# Fitting a nanobody to the surface of RelE

How do you hold on to a protein surface where greasy side chains lie among charges of both signs, with a strand's backbone alongside? Every polar group that a binder covers gives up water and needs something in return. That was the problem posed by this site on the addiction module toxin RelE, from the Microgenomates group.

The target sequence was: MFKYEFTSKSLKQLRKLDRNIQFKIINKLDEICSHEKLSANANIEHLTNFKIGEYRTRIGNYRIIFDLENDTLVILKVGHRKDVYK

The starting nanobody was: QVQLVESGGGLVQAGGSLRLSCAASGFSLKNRIFHWYRQAPGKEREWVAAIIVRYNITHYADSVKGRFTISRDNAKNTVYLQMNSLKPEDTAVYYCNVELVPGGKGPYNYWGQGTQVTVSS

A model of the two together, with the target as the first chain:
């Protein structure tokens, strides 16, 4: 099973979002981490340009950017699609 | 087996305080979002408060801000609702709720049985 961890930067980003979006993000991460393999999650994209991070997943107009370190998803950025790539 | 058990309800005079507990079993609350809801007779269930347990991020309905505090004790696998400055309008059955995604399926909502809070004038 996987687990996830926010960095201090991504945690600040999470705290700035509307509460319902915060809930959706946390529930999405729980769903992803409930699988034995990351590939079992149809909504995860492996990014070809690693400048921003290794992986992306989406919730409507919102994005979660993360690296995979062993069995831990390290959450690098969360936010609206217009903001998260900056 | 996922179970949520509320306790701590009772009869209290307006202006008083109560502390509700929600003891969780069958899962660790550490990485979860817990909610408190309430339902007065003849009314729809109303959201009251939530906690993202891992990061202690809390949210409150406007009607309870400044009076109610949600908290957790990870060692006891328990979430609390401290209710201060209680009003007759706070009279309701209070429920805790968790949303889980067991085996990547769901989400499923799990509810406790509820605990009655009665605030007399």
């Amino acid at each position: 099973m996987f687990k996830y961890e926010f960095t201090s930067k991504s945690l600040k980003q999470l705290r700035k979002l509307d509460r319902n979006i915060q809930f959706k993000i946390i529930n999405k991460l729980d769903e992803i981490c409930s699988h034995e393999k990351l590939s079992a999650n149809a909504n995860i994209e492996h990014l070809t340009n690693f400048k921003i991070g290794e992986y992306r997943t989406r919730i409507g107009n919102y994005r979660i950017i993360f690296d995979l370190e062993n069995d831990t998803l390290v959450i690098l950025k969360v936010g609206h699609r217009k903001d998260v790539y900056k | 087996q996922v179970q949520l058990v509320e306790s701590g309800g009772g009869l209290v005079q307006a202006g008083g305080s109560l502390r509700l507990s929600c003891a969780a079993s069958g899962f660790s609350l550490k990485n979860r979002i817990f909610h408190w809801y309430r339902q007065a007779p003849g009314k729809e269930r109303e959201w009251v408060a939530a906690i993202i347990v891992r990061y202690n991020i809390t949210h409150y309905a406007d009607s309870v801000k400044g009076r109610f505090t949600i908290s957790r004790d990870n060692a006891k696998n328990t979430v609390y609702l401290q209710m201060n400055s209680l009003k007759p309008e706070d009279t309701a059955v209070y429920y805790c709720n968790v949303e889980l995604v067991p085996g990547g399926k769901g989400p499923y909502n799990y509810w406790g049985q509820g605990t009655q809070v009665t605030v007399s004038s």

Nothing here was measured; structures and outcomes alike were predicted. Residues are numbered sequentially along each chain, without an antibody numbering scheme. In each round, a script made replacements in the best design so far, which I'll call the reference.

## Round 1: Positions 33, 35 and 55

I'd call isoleucine 33 to methionine, histidine 35 to leucine and tyrosine 55 to isoleucine, taken together, a heavy loser for predicted binding. In the binder's CDR1 loop, Ile33 and His35 had rested against target Phe23, with Ile33 also reaching Ile26. In CDR2, Tyr55 had touched target Phe6 and Leu11 and hydrogen-bonded to the Phe6 backbone. The variant could not be placed reliably, and no single replacement could be blamed.

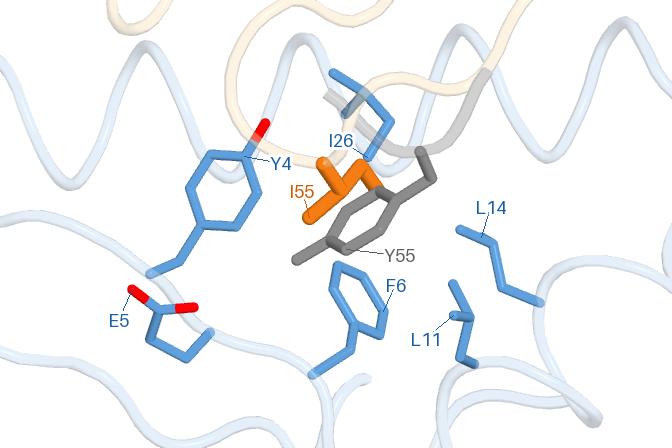
Tyrosine 55 to isoleucine near target Phe6 and Leu11, with the old side chain gray, the new one orange and target residues blue. Throughout, dashed lines are the polar contacts of just the one model drawn; the text goes by what most predictions agree on, which may be fewer bonds.

## Round 2: Positions 55 and 59

In the presence of tyrosine 55 to methionine and histidine 59 to aspartate, predicted binding appeared greatly diminished. His59, in CDR2, had lain against target Arg19 and Phe23 and hydrogen-bonded to Gln22. An acid near arginine might sound attractive, but no dependable pose emerged. Losing two rings may have cost too much packing.

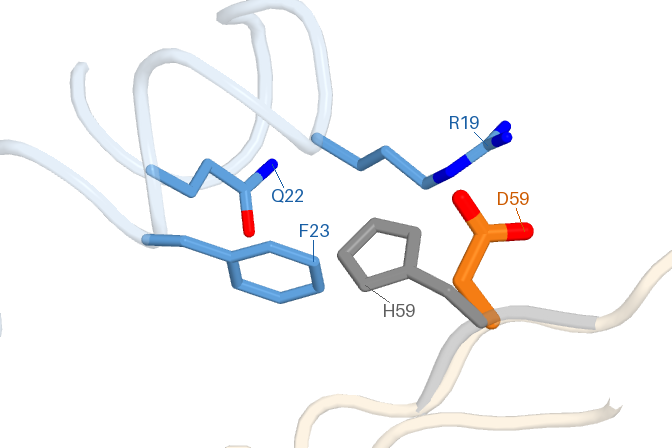
Histidine 59 to aspartate, overlaid on the earlier pose beside target Arg19, Gln22 and Phe23.

## Round 3: Positions 54 and 57

Next came arginine 54 to histidine and isoleucine 57 to tyrosine; relative to the reference, computed binding deteriorated sharply. These CDR2 residues had supplied a salt bridge to target Glu5 and packing against Arg15, respectively. Lost charge or added bulk could have mattered, but the variant's placement was too uncertain to tell.

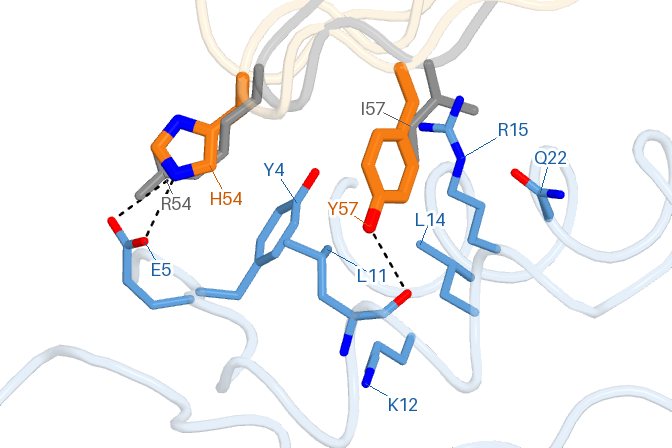
Arginine 54 to histidine and isoleucine 57 to tyrosine, near target Glu5, Leu11 and Arg15.

## Round 4: Positions 57 and 59

I'd call isoleucine 57 to valine with histidine 59 to glutamate a loser by a wide predicted margin. The first shortened the side chain against target Arg15, and the second removed the ring beside Arg19 and Phe23. No convincing complex formed. Both acids at position 59 had now fared badly, though neither was tried alone.

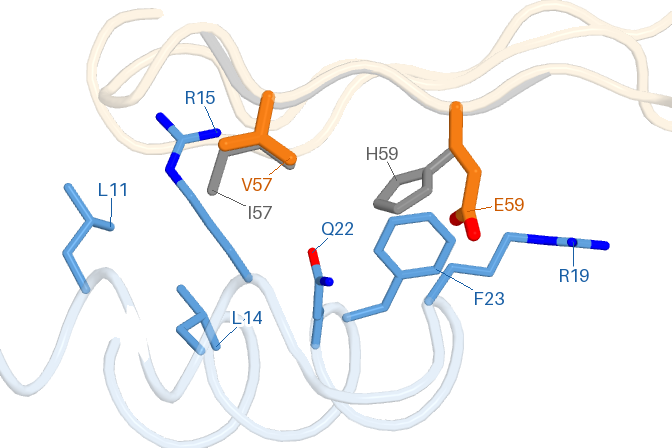
Isoleucine 57 to valine and histidine 59 to glutamate, overlaid on the earlier pose near target Arg15, Arg19 and Phe23.

## Round 5: Positions 55, 57 and 104

With tyrosine 55 to aspartate, isoleucine 57 to threonine and glycine 104 to leucine, modelled binding appeared much diminished. Gly104, in CDR3, had only grazed target Ser34 and His35. The other replacements put polar groups where the binder had packed against target Phe6, Leu11 and Arg15. Stripping water from them may have been costly, though there was no reliable pose to inspect.

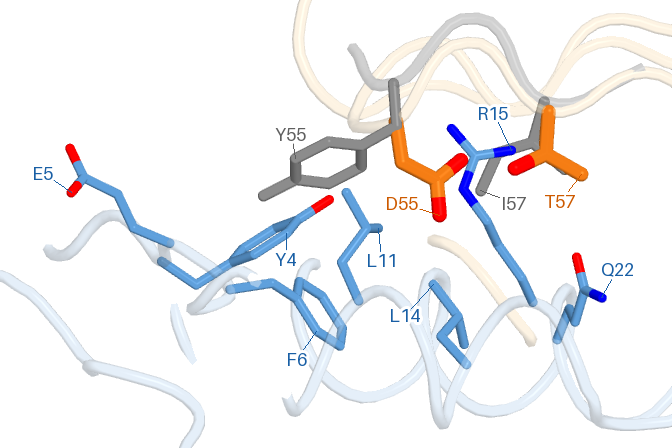
Tyrosine 55 to aspartate and isoleucine 57 to threonine, overlaid on the earlier pose near target Phe6, Leu11 and Arg15.

## Round 6: Positions 54 and 55

For arginine 54 to glutamine and tyrosine 55 to histidine, predicted binding deteriorated relative to the reference. The salt bridge to target Glu5 disappeared, and Gln54 merely brushed Tyr4. His55 still met target Phe6 and Leu11 but lacked the backbone hydrogen bond. New packing between binder Asn31 and target Tyr4 apparently did not compensate.

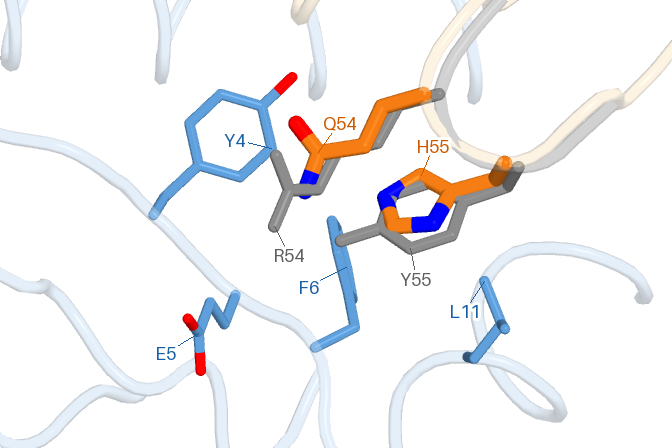
Arginine 54 to glutamine and tyrosine 55 to histidine, beside target Tyr4, Glu5, Phe6 and Leu11.

## Round 7: Positions 32 and 52

I'd call arginine 32 to lysine with isoleucine 52 to tyrosine a severe loser for computed binding. Arg32, in CDR1, had only skimmed target Asp30, whereas Ile52, in CDR2, had sat against Phe23 and Ile26. The variant found no trustworthy pose. I suspected crowding by the tyrosine, but could not separate the two replacements.

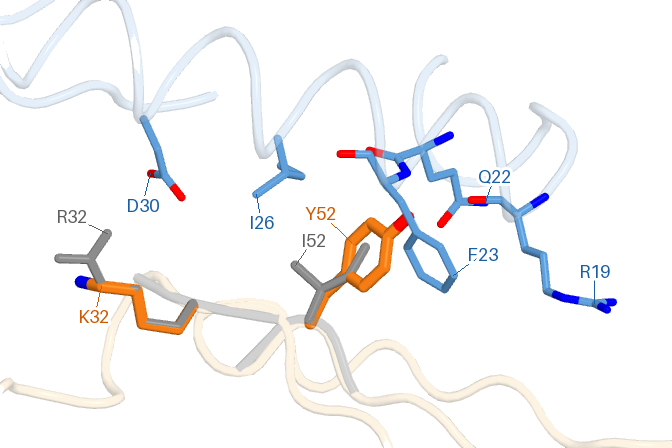
Arginine 32 to lysine and isoleucine 52 to tyrosine, overlaid on the earlier pose near target Phe23, Ile26 and Asp30.

## Round 8: Positions 33 and 52

In the presence of isoleucine 33 to valine and isoleucine 52 to valine, predicted binding appeared sharply diminished. Both isoleucines had covered target Phe23 and Ile26, and neither valine kept a stable contact. The pose shifted, and binder Arg54 lost its salt bridge to Glu5. Trimming both neighbours perhaps left too little hydrocarbon on that patch. The starting design remained the reference.

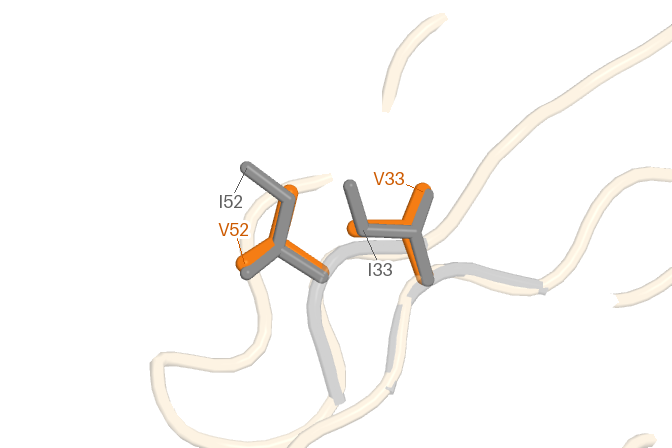
Isoleucine 33 to valine and isoleucine 52 to valine, with the old binder laid onto the new pose.

## Round 9: Positions 33 and 55

Then came isoleucine 33 to valine and tyrosine 55 to phenylalanine; against the reference, predicted binding improved. With binder Ile52 intact, Val33 held on to target Phe23 and Ile26. Phe55 gave up the backbone hydrogen bond but touched target Tyr4 as well as Phe6 and Leu11. Binder Ile52 also reached target Gln22, and framework Trp47 reached Phe23, so broader packing may explain the gain. This became the reference.

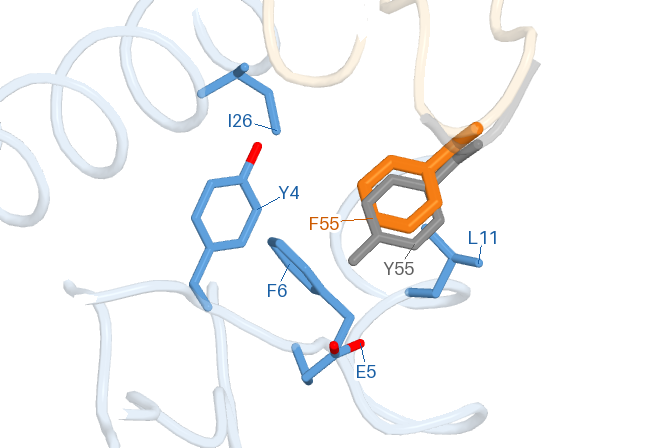
Tyrosine 55 to phenylalanine among target Tyr4, Phe6 and Leu11.

## Round 10: Positions 32, 35 and 50

I'd call arginine 32 to histidine, histidine 35 to methionine and alanine 50 to tryptophan a major loser for modelled binding. In the reference, Arg32 now formed a salt bridge with target Asp30, while binder His35 and CDR2's Ala50 both met Phe23. No credible pose remained. Tryptophan plausibly overfilled alanine's space, though the other replacements could have contributed.

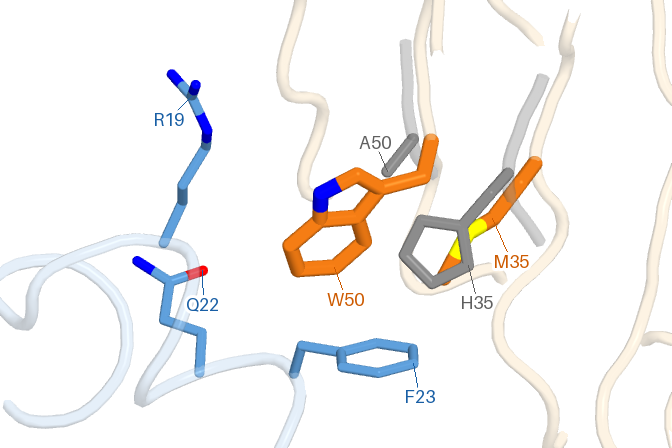
Alanine 50 to tryptophan and histidine 35 to methionine, near target Arg19, Gln22 and Phe23.

## Round 11: Positions 32 and 55

With arginine 32 to lysine and phenylalanine 55 to tyrosine, predicted binding appeared enhanced. Lys32 kept the salt bridge to target Asp30, and Tyr55 recovered the hydrogen bond to the Phe6 backbone. Target Tyr4 changed partners, leaving binder residues 54 and 55 for packing and a backbone hydrogen bond with Asn31. Binder Ile52 lost its contact with Gln22. Neither replacement could claim the credit alone, and both were carried forward.

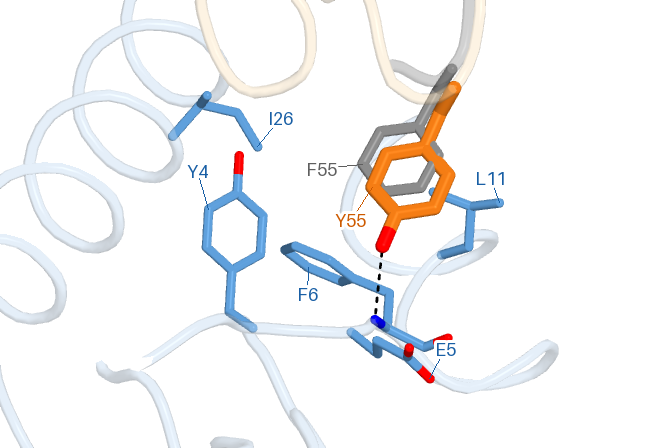
Phenylalanine 55 to tyrosine beside target Tyr4, Phe6 and Leu11.

## Round 12: Positions 55 and 99

For tyrosine 55 to valine and glutamate 99 to glutamine, computed binding stayed about level with the reference. Val55 touched only target Leu11, while Gln99, in CDR3, hydrogen-bonded to Asn27, which the glutamate had scarcely reached. Binder Arg54 picked up target Tyr4 and Ile57 picked up Leu14, but Trp47 lost Phe23. Gains and losses may have cancelled, and the reference stood.

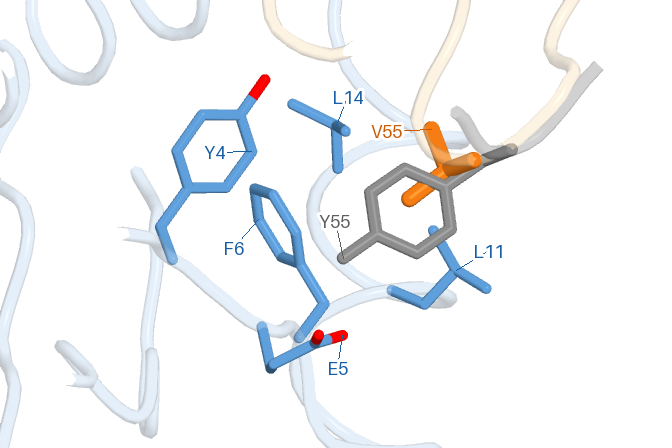
Tyrosine 55 to valine near target Phe6, Leu11 and Leu14.

## Round 13: Positions 29, 54 and 101

I'd call leucine 29 to isoleucine, arginine 54 to glutamine and valine 101 to threonine a winner for predicted binding. Position 29, in CDR1, made no lasting target contact either way. Gln54 traded the salt bridge with target Glu5 for a hydrogen bond to the Tyr4 backbone. In CDR3, Glu99 settled against target Asn27, and Thr101 kept valine's contact with Glu31, where a hydroxyl might better suit an acidic neighbour. All three entered the reference, their individual shares unknown.

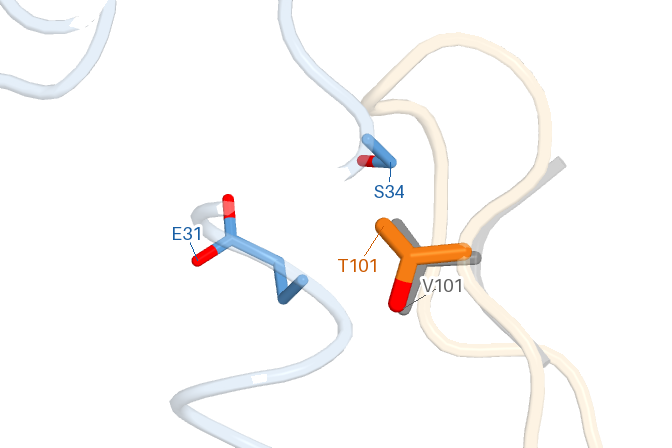
Valine 101 to threonine beside target Glu31 and Ser34.

## Round 14: Positions 54 and 55

In the presence of glutamine 54 to lysine and tyrosine 55 to phenylalanine, modelled binding appeared essentially unaffected. Lys54 kept the bond to target Tyr4 and added packing there. Phe55 exchanged its predecessor's hydrogen bond for contacts with target Tyr4 and Ile26. Binder Asn31 and Glu99 lost their contacts with Tyr4 and Asn27, perhaps offsetting the gains. Neither replacement was kept.

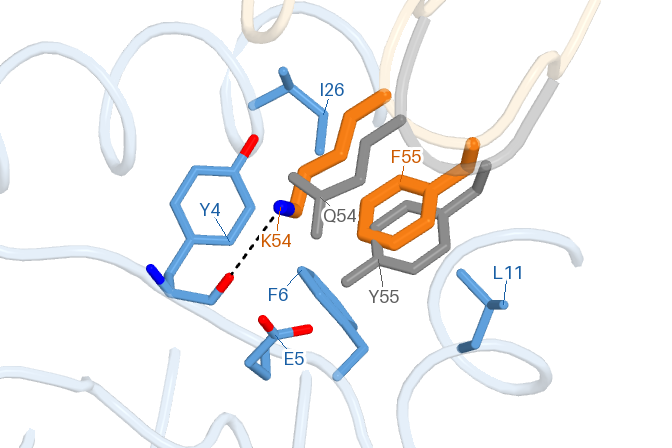
Glutamine 54 to lysine and tyrosine 55 to phenylalanine, near target Tyr4, Phe6 and Ile26.

## Round 15: Positions 33 and 54

Next were valine 33 to isoleucine and glutamine 54 to arginine; relative to the reference, predicted binding deteriorated. Ile33 met the same target residues as valine, and Arg54 regained the Glu5 salt bridge while engaging Tyr4. However, binder Asn31 let go of Tyr4, and Lys32 stopped packing against Asp30. A disturbed CDR1 may have outweighed the salt bridge, and the reference stayed.

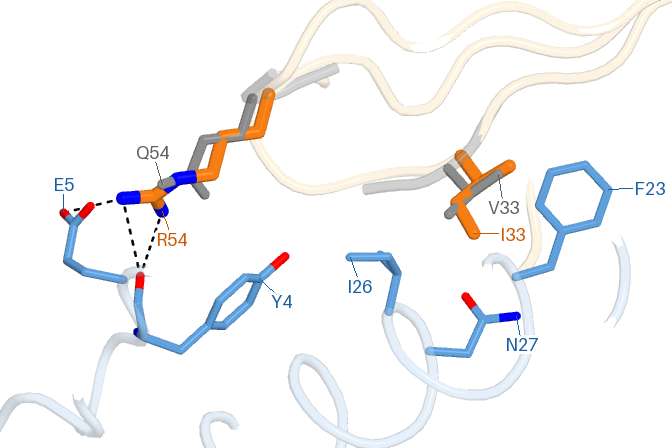
Valine 33 to isoleucine and glutamine 54 to arginine, near target Tyr4, Glu5, Phe23 and Ile26.

## Round 16: Positions 31 and 99

I'd call asparagine 31 to tyrosine with glutamate 99 to aspartate roughly neutral for predicted binding. Tyr31 preserved both interactions with target Tyr4 and added packing against Lys3, while the shorter Asp99 hardly reached Asn27. These effects possibly balanced, and neither replacement was retained.

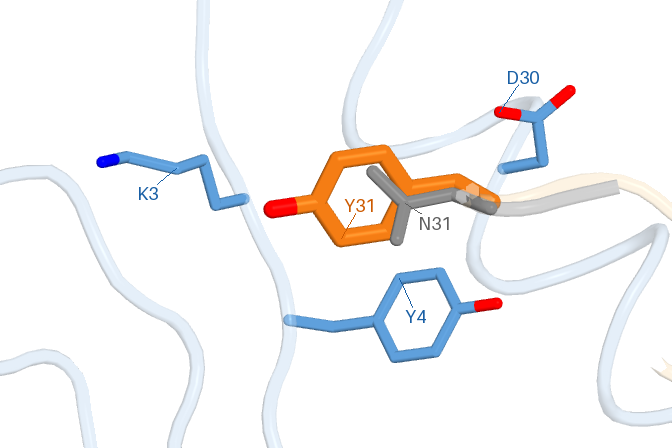
Asparagine 31 to tyrosine near target Lys3, Tyr4 and Asp30.

## What the predictions favored

The best design came from round 13: QVQLVESGGGLVQAGGSLRLSCAASGFSIKNKVFHWYRQAPGKEREWVAAIIVQYNITHYADSVKGRFTISRDNAKNTVYLQMNSLKPEDTAVYYCNVELTPGGKGPYNYWGQGTQVTVSS

It differed from the start by Ile29, Lys32, Val33, Gln54 and Thr101. Its predicted binding was far better, and its interface was modelled with confidence.

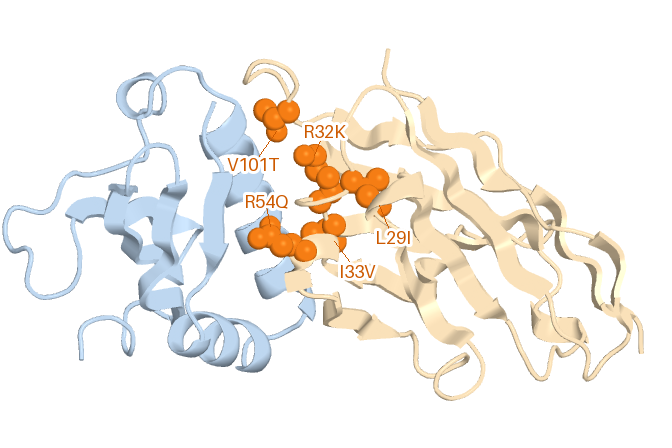
The final complex, with the target pale blue, the binder pale orange and side chains that differ from the start as orange spheres.

The predictions favored close packing around target Phe23 and Ile26, supplied by binder Val33, His35, Trp47, Ala50, Ile52 and His59. Around that core, they favored a positive residue at 32 facing target Asp30, and isoleucine at 57 against Arg15. Binder Glu99 and Thr101 offered polar side chains to target Asn27 and Glu31.

Along the target's strand, the best design made hydrogen bonds involving the backbone, from binder Asn31 and Gln54 to Tyr4 and from Tyr55 to Phe6. The Glu5 salt bridge was dispensable. Position 55 accommodated tyrosine or phenylalanine, and even valine in one combination.

The predictions disfavored designs with large aromatics at binder positions 50 or 52, acids at 55 or 59, or valines at both 33 and 52. Each of those warnings came from combined replacements, so none is a verdict on a single residue.